Mutations in a nanobody designed against a bacterial deazaflavin-dependent oxidoreductase

Target, a member of the nitroreductase family: MNWKYFGKVHKLLYQLSGGRLGSRMGWIDVALVSVVGRKSGKLRTVPIACYPYRDSIAVSASNSGLDAHPAWYLNMKANPEVSVQFGRERFRALAEEVPDEEREALWQDIVEINHHQGEYLQQTKRKIPLLWFRRLD

Starting nanobody (VHH): EVQLVESGGGLVQPGGSLRLSCAASGFTSNRPLSSWVRQAPGKGLEWVSYITRSGRFTNYADSVKGRFTISRDNSKNTLYLQMNSLRAEDTASYYCARGHPDDPPKTVWGQGTLVTVSS

Predicted starting complex, target first:
Amino acid sequence: MNWKYFGKVHKLLYQLSGGRLGSRMGWIDVALVSVVGRKSGKLRTVPIACYPYRDSIAVSASNSGLDAHPAWYLNMKANPEVSVQFGRERFRALAEEVPDEEREALWQDIVEINHHQGEYLQQTKRKIPLLWFRRLD
Amino acid sequence: EVQLVESGGGLVQPGGSLRLSCAASGFTSNRPLSSWVRQAPGKGLEWVSYITRSGRFTNYADSVKGRFTISRDNSKNTLYLQMNSLRAEDTASYYCARGHPDDPPKTVWGQGTLVTVSS
Repeated sequence: MNWKYFGKVHKLLYQLSGGRLGSRMGWIDVALVSVVGRKSGKLRTVPIACYPYRDSIAVSASNSGLDAHPAWYLNMKANPEVSVQFGRERFRALAEEVPDEEREALWQDIVEINHHQGEYLQQTKRKIPLLWFRRLD
Repeated sequence: EVQLVESGGGLVQPGGSLRLSCAASGFTSNRPLSSWVRQAPGKGLEWVSYITRSGRFTNYADSVKGRFTISRDNSKNTLYLQMNSLRAEDTASYYCARGHPDDPPKTVWGQGTLVTVSS
């Protein structure tokens, strides 16, 4: 799966429909997450596959198995306050690492839902971070 | 070795309900996703729903969301699909599957059970 080509058309459909279209890719839910770019200072909005976690959602920084972290992960590490659109719901959040004690169980559920995540882990030497979005409002 | 056997299909009127069952034997340590997939006459396969091993995550195709409910009973090693408010377009053979429906060589399939929705 090549996530690099996912972006602009999917984002546009999601935004224009108010979350009625583009909130899912097959059976996998997708959120739009906005974060300030660490280099540009500009707001960047990306569609990211997401999974339920606590009262919010979690995301995997798999970057399709590439050895480099995805740009949105690096941006969120530098600027952790994000805006999230999940379907029709919008909220502000802090991007945080999933606690180590919960990570493995969540990872197993994620790989079960999205089998490419397990394939990506085998393709890269980096540890794949799991982030979740702790609600601020 | 996993073997899957579906049951509970039949003829039902529009607006009616059916509950499909999928008994699994030889449960695999791979713990693949448990899914329902359907095939209408003359059509391709359409994913319907999944549930994770933990039961924590479920999801549904938009065409069935709000009408169908997937569940599991670990004590009976059985997957269920409760189908309410059935419509003619739900007429299909329903298959349970272990694995990802978009990766057929790695997916274990049942034999299917026919659901016909007709007045």

The site comprised a helical stretch of the target, including Asp109, Glu112, Ile113 and His115, and loops carrying Arg24, Trp27, Asp29 and Pro52. The starting nanobody met it mainly through CDR2, with further contacts from CDR1, CDR3 and the framework. Residues were numbered sequentially along each chain, without an antibody numbering scheme. All structures and binding outcomes here are computational predictions, not experimental measurements. Each mutant was made from, and compared with, the best design so far.

Mutant 1. Pro32Lys and Leu33Asn in CDR1, together with Asn59Tyr in CDR2, were disfavored by the calculation. In the starting design, Pro32 had grazed the target's Glu112, Leu33 had packed against it, and Asn59 had hydrogen-bonded to the target's Asp29 and Trp27 backbone. The mutant could not be placed reliably on the target. Losing a nonpolar contact or enlarging a compact hydrogen-bonding residue might have been responsible, but the three effects were inseparable.

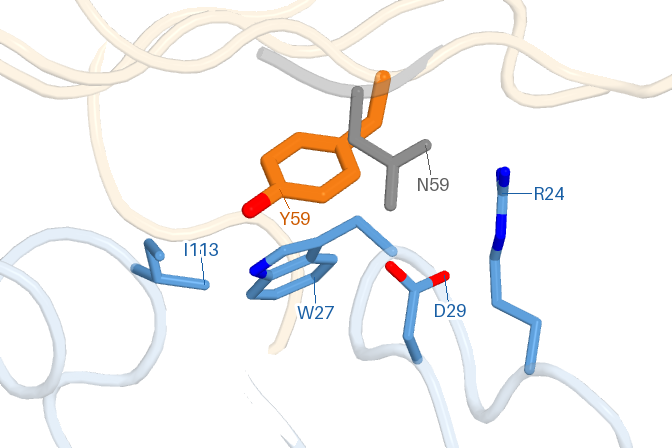
Asn59Tyr near the target's Arg24, Trp27, Asp29 and Ile113, with the old side chain in gray, the new one in orange and target residues in blue. These views use one predicted model apiece and draw its polar contacts as dashes; the text counts only contacts that most of the models share.

Mutant 2. The calculation disfavored Leu33Met combined with Asn59Gly, and the binding position was again uncertain. Methionine kept a nonpolar, though more flexible, side chain where Leu33 had met the target's Glu112. Glycine removed the amide with which Asn59 could hydrogen-bond to the target's Trp27 backbone and Asp29. That was the more drastic chemical change, although neither mutation was tested alone.

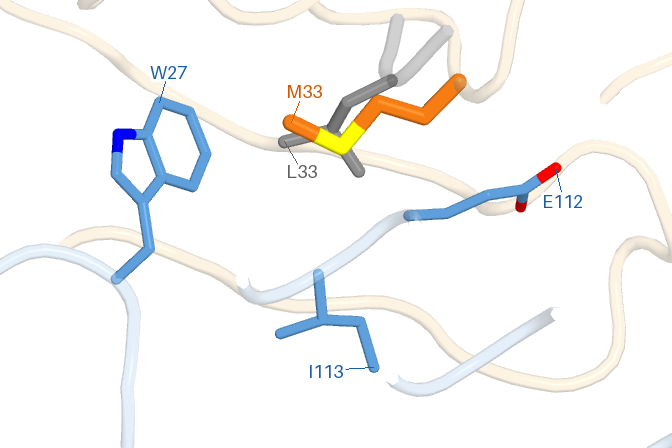
Leu33Met beside the target's Trp27, Glu112 and Ile113.

Mutant 3. Pro32Val with Tyr50Asn in CDR2 was neither favored nor disfavored, and the starting design was retained. Valine, like proline, only brushed the target's Glu112. Tyr50 had packed against the target's Trp27 and Ile113, which the shorter asparagine scarcely reached. The binder also lost the Arg53 salt bridge and hydrogen bonds from Asn59 and Tyr60. New packing, of Arg31 on the target's Gln108 and Glu112 and of Asn59 on its Trp27, may have offset these losses.

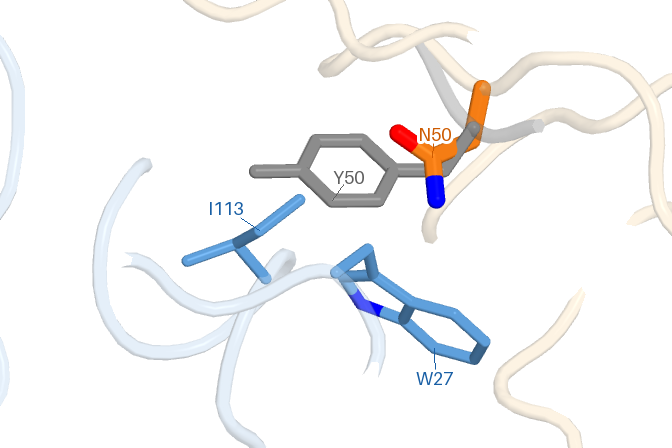
Tyr50Asn next to the target's Trp27 and Ile113.

Mutant 4. Arg53Ser in CDR2 and His100Ala in CDR3 were jointly favored by the calculation, giving a new best design so far. Serine kept the backbone hydrogen bond to the target's Glu112 and replaced the salt bridge with another hydrogen bond. His100 had packed on the target's Trp27, Ile113 and His115 and formed hydrogen bonds to His115 and the Glu112 backbone; alanine kept only the His115 packing. The binder's Thr52 lost its packing on Glu112, while its Asp102 gained a hydrogen bond to His115 and its Asp103 packed there. Smaller side chains may have let the loops settle more comfortably, but neither mutation could be credited individually.

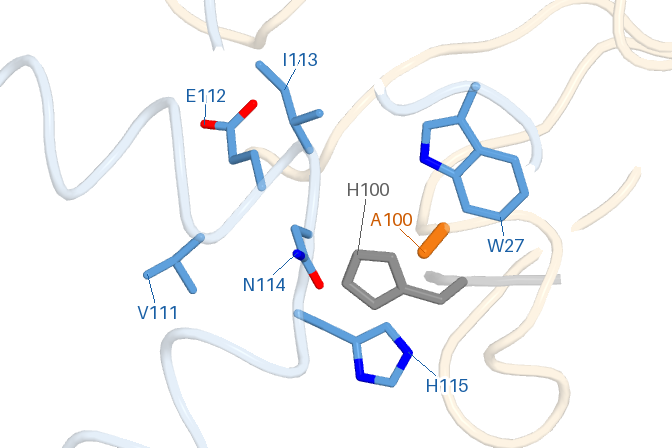
His100Ala among the target's Trp27, Glu112, Ile113 and His115.

Mutant 5. Two CDR2 mutations, Ser54Arg and Phe57Glu, were strongly disfavored. Ser54 had hydrogen-bonded to the target's Asp109, and Phe57 had packed against its Pro52, Leu106 and Asp109. No dependable complex was obtained. Glutamate would have brought a negative charge to a partly hydrophobic patch beside an aspartate. Arginine, although complementary in charge to Asp109, may have been too long for the space that serine occupied.

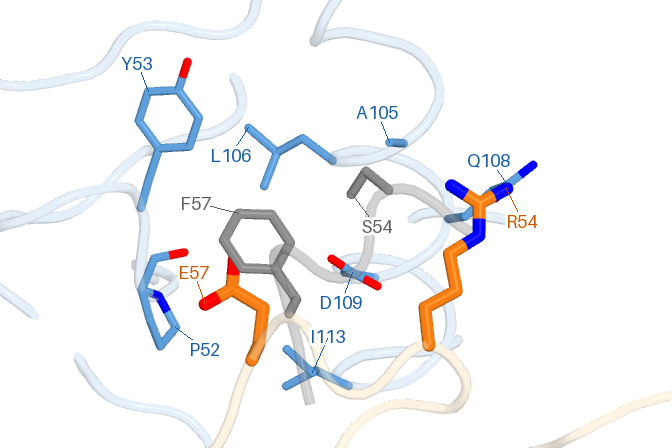
Phe57Glu and Ser54Arg near the target's Pro52, Leu106, Asp109 and Ile113.

Mutant 6. On its own, Thr52Trp in CDR2 was heavily disfavored by the calculation. Threonine had packed against the target's Asp109 and Ile113, which lie one helical turn apart, whereas the tryptophan mutant had no well-defined position on the target. The likely explanation was steric: a large indole in place of a small side chain would hold CDR2 away from the helix.

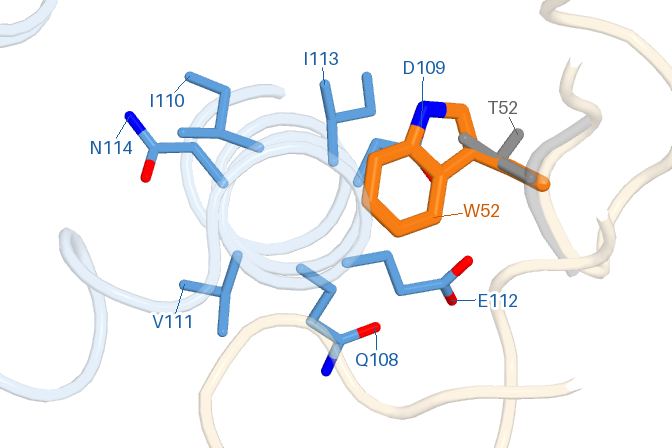
Thr52Trp, laid onto the earlier design's pose, beside the target's Asp109, Glu112 and Ile113.

Mutant 7. The calculation also disfavored Ser54Tyr by a wide margin. The serine had hydrogen-bonded to the target's Asp109, and without it the nanobody could not be positioned with confidence. Tyrosine also carries a hydroxyl, but at the far end of a rigid ring. With mutant 5, this suggested that the position needed a short hydrogen-bond donor.

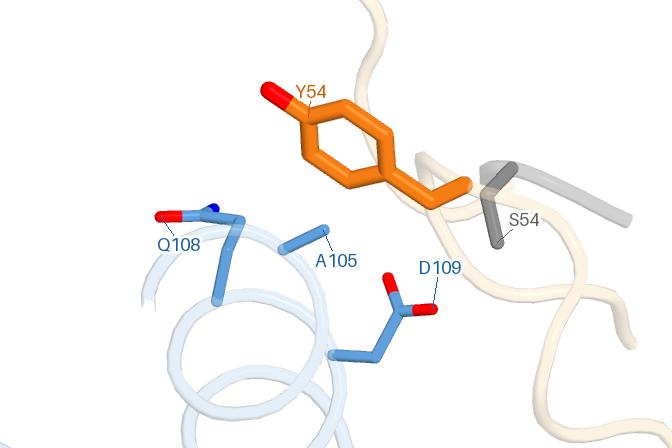
Ser54Tyr near the target's Ala105, Gln108 and Asp109.

Mutant 8. Phe57Ile was favored and was carried forward in the best design so far. Isoleucine kept the packing on the target's Pro52 and Asp109 and exchanged a contact with Leu106 for one with Ile113. The neighboring binder residue Arg56 gained packing on the target's Ala105. Because this was a single mutation, the gain belonged to position 57, where a smaller, branched hydrophobic side chain apparently fitted better than the aromatic ring.

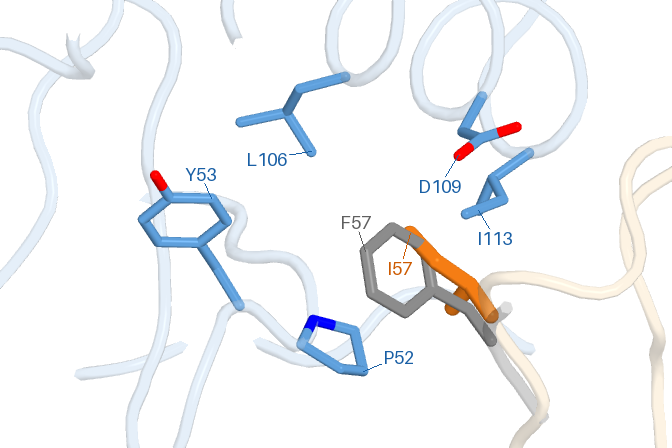
Phe57Ile among the target's Pro52, Leu106, Asp109 and Ile113.

Mutant 9. Asp102Ser in CDR3 left the calculated outcome essentially unchanged and was not adopted. In the best design so far, Asp102 packed on the target's Trp27, and its earlier hydrogen bond to His115 was no longer evident. Serine kept the packing and hydrogen-bonded to the target's His115 through both backbone and side chain. These added bonds brought no predicted benefit, possibly because water could satisfy the same groups.

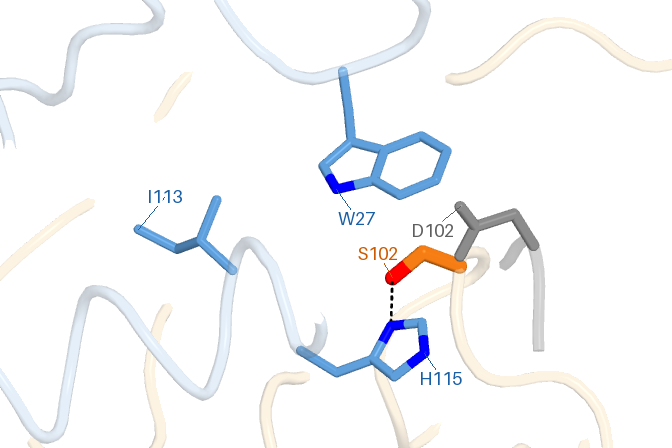
Asp102Ser near the target's Trp27, Ile113 and His115.

Mutant 10. Pro32Ser, Leu33Tyr and Arg56His together were strongly disfavored by the calculation. Position 32 remained in marginal contact with the target's Glu112. Leu33 had packed on the target's Glu112 and Ile113, but tyrosine kept only the former. Arg56 had formed a salt bridge with the target's Asp109, hydrogen-bonded to the Ala105 backbone and packed on both residues. Histidine, shorter and mostly uncharged, only grazed Asp109. This was the most conspicuous loss, although the CDR1 mutations may have contributed.

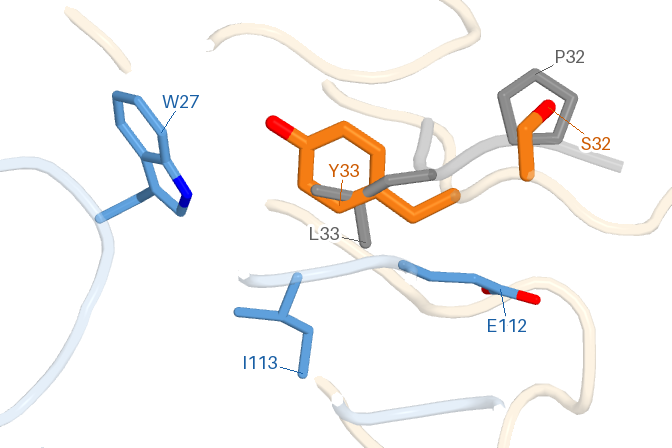
Leu33Tyr and Pro32Ser beside the target's Trp27, Glu112 and Ile113.

Mutant 11. The single mutation Asp102Val was disfavored. Valine packed on the target's Trp27 just as aspartate had, so the contacts did not explain the result. Since serine had been tolerated, loss of charge was an unlikely cause; a nonpolar, branched side chain may simply have suited this loop position less well.

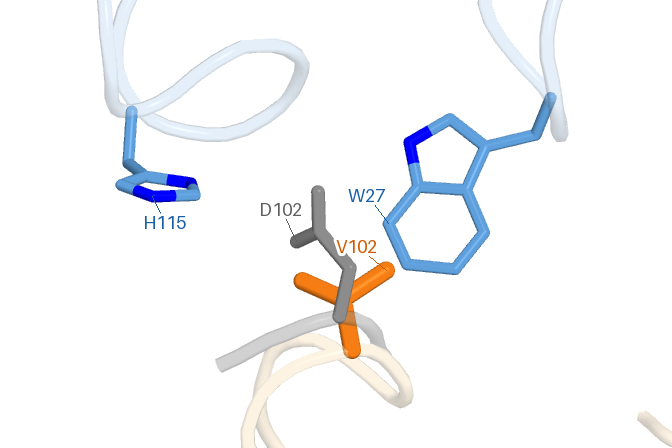
Asp102Val next to the target's Trp27 and His115.

Mutant 12. With Asp102Asn, the calculation showed no real preference, and aspartate was retained. Asparagine preserved the packing on the target's Trp27 and added both packing and a hydrogen bond with its His115. Three small polar residues had thus performed alike at this position, suggesting that polarity mattered more than charge or extra contact with His115.

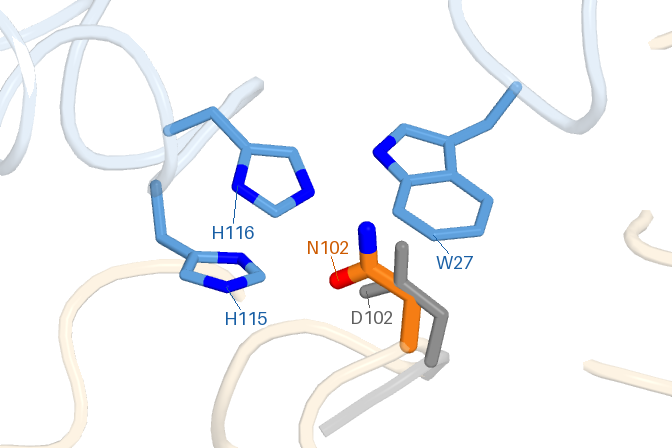
Asp102Asn near the target's Trp27, His115 and His116.

Mutant 13. Ser53Arg, which restored the starting residue, was paired with Arg56Trp, and the pair was disfavored. The nanobody shifted on the target. Arg53 kept the backbone hydrogen bond to the target's Glu112, but neither reproduced serine's second hydrogen bond nor recovered the original salt bridge. Trp56 packed on the target's Glu102 and Ala105, giving up the salt bridge to Asp109 and the hydrogen bond to the Ala105 backbone. Aromatic packing appeared not to make up for the lost polar interactions.

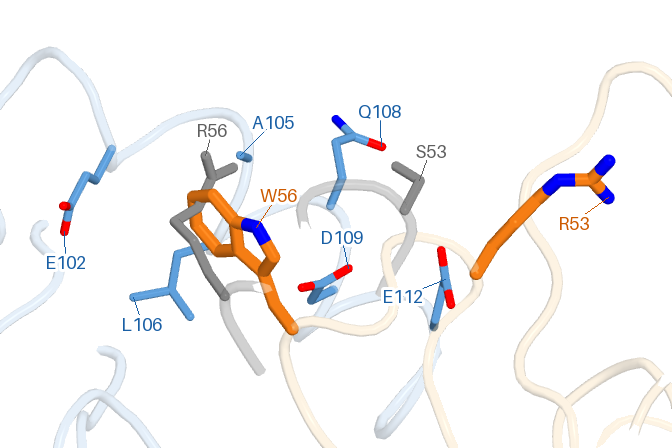
Arg56Trp and Ser53Arg along the target's Glu102, Ala105, Asp109 and Glu112.

Mutant 14. The combination of Arg31Asn in CDR1, Tyr50Ser and Ser54Asp was sharply disfavored, and no reliable binding mode emerged. Arg31 had made only slight contact with the target's Glu112. Serine at position 50 removed the ring that had packed on the target's Trp27 and Ile113. Aspartate at position 54 put a negative charge where serine had hydrogen-bonded to the target's Asp109. Lost packing and charge repulsion were both plausible causes.

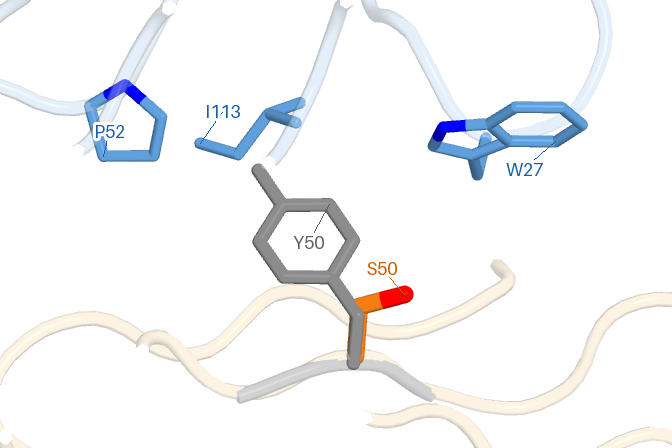
Tyr50Ser, laid onto the earlier design's pose, near the target's Trp27, Pro52 and Ile113.

Mutant 15. The calculation strongly disfavored Leu33Phe, Tyr50Lys and Asn59Ser in combination. The original residues had packed on the target's Glu112 and Ile113, packed on its Trp27 and Ile113, and hydrogen-bonded to its Asp29, respectively. The mutant's placement was too uncertain to assign new contacts. Phenylalanine may have crowded the helix, lysine would have put a charge against hydrophobic residues, and serine may have fallen short of Asp29.

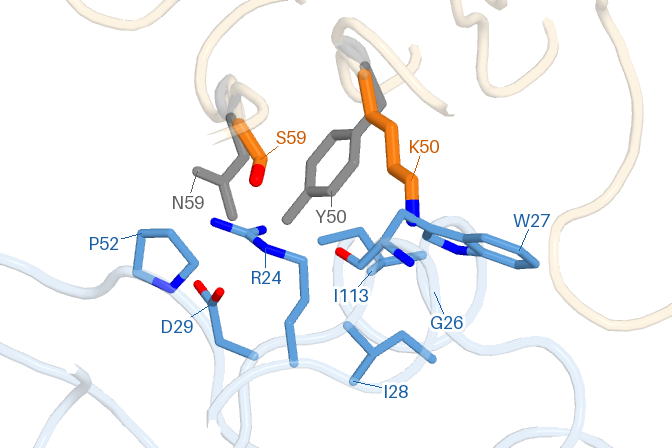
Tyr50Lys and Asn59Ser, laid onto the earlier design's pose, near the target's Arg24, Trp27, Asp29 and Ile113.

Mutant 16. Tyr50Gln with Ile57Val was disfavored by a large margin and yielded no trustworthy complex. Tyr50 had packed on the target's Trp27 and Ile113, and Ile57 on its Pro52, Asp109 and Ile113. Both mutations therefore withdrew nonpolar surface from around Ile113. Because asparagine at position 50 had been tolerated in mutant 3, the result could not be attributed to loss of the tyrosine alone.

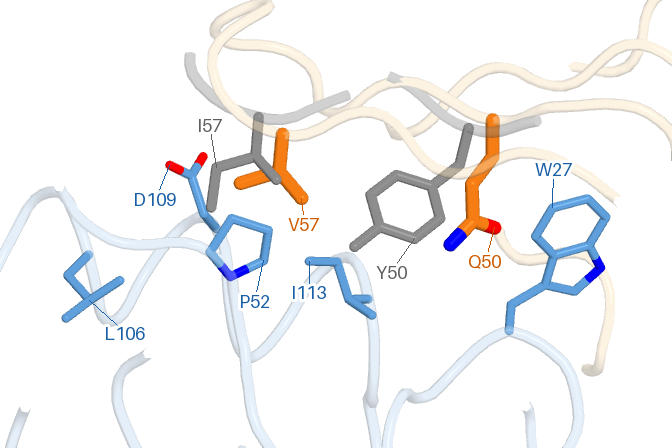
Ile57Val and Tyr50Gln among the target's Trp27, Pro52, Asp109 and Ile113.

Mutant 17. Arg31Thr, Arg56Thr and the CDR3 mutation Asp103Tyr were collectively disfavored by the calculation. Position 31 lost its faint contact with the target's Glu112, and Tyr103 packed on the target's His115 as aspartate had. Thr56 hardly reached the target's Asp109 and lost arginine's salt bridge and its interactions with Ala105. As in mutants 10 and 13, removal of Arg56 was a likely contributor, though it was not isolated.

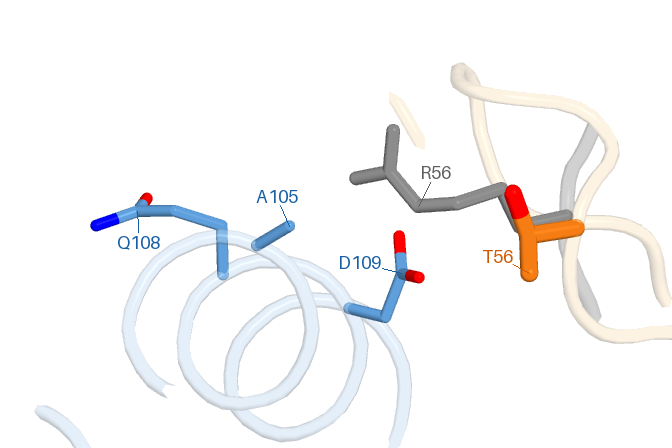
Arg56Thr beside the target's Ala105, Gln108 and Asp109.

Mutant 18. Pro32Gly, Ala100His and Pro101Gly were favored by the calculation and became the best design so far. Where proline had only grazed the target's Glu112, Gly32 formed a backbone hydrogen bond to it; unlike proline, glycine has a backbone NH to donate. CDR3 meanwhile lost contacts. Ala100 had lightly touched the target's Trp27 and His115, and Pro101 had packed on Trp27, but neither replacement made steady contact, and the binder's Asp102 also left Trp27. The new hydrogen bond or greater loop freedom may have helped, but the contributions were not separated.

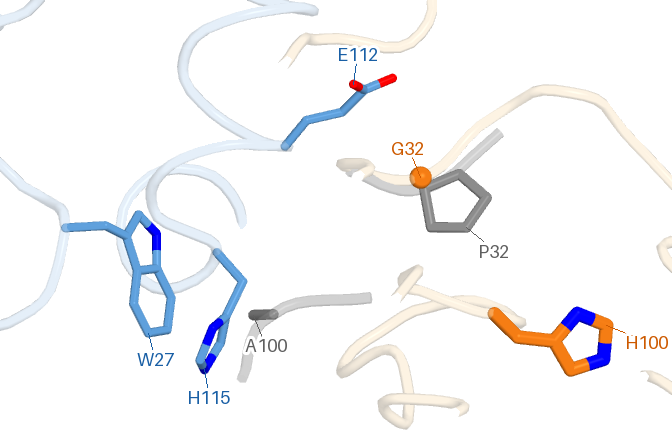
Pro32Gly and Ala100His with the target's Trp27, Glu112 and His115.

Mutant 18 was the best design overall: EVQLVESGGGLVQPGGSLRLSCAASGFTSNRGLSSWVRQAPGKGLEWVSYITSSGRITNYADSVKGRFTISRDNSKNTLYLQMNSLRAEDTASYYCARGHGDDPPKTVWGQGTLVTVSS

The calculation favored it strongly over the starting nanobody, and its interface was predicted with confidence. It carried Pro32Gly, Arg53Ser, Phe57Ile and Pro101Gly, position 100 having returned to histidine.

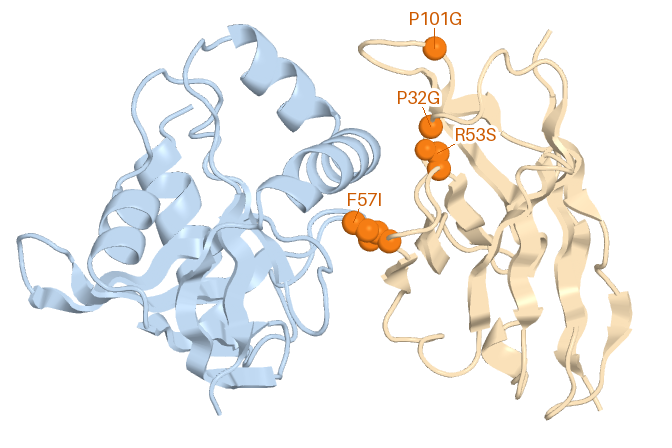
The final complex, with the target in pale blue, the binder in pale orange and side chains that differ from the start as orange spheres.

Overall, the predictions favored a binder that met the target's acidic helix face mainly through CDR2. The target's Asp109 was best served by a short donor, Ser54, and a long cation, Arg56, which also reached Ala105. Its Glu112 took hydrogen bonds from Ser53 and the Gly32 backbone and needed no salt bridge. Around the target's Ile113, Pro52 and Trp27, the favored arrangement combined Leu33, a small Thr52, a branched hydrophobic Ile57 and the aromatic Tyr50 and Trp47. The binder's Asn59 and Tyr60 backbone added hydrogen bonds to the target's Asp29 and Arg24. Support for positions 33, 50, 56 and 59 came only from combined mutations. CDR3 needed little contact, with Pro105 packing on the target's His115, and small polar residues were preferred to valine at binder position 102. The predictions argued most directly against bulky side chains at binder positions 52 and 54 and, less conclusively, against acidic residues near the target's Asp109, removal of Arg56 and loss of nonpolar packing around the target's Ile113.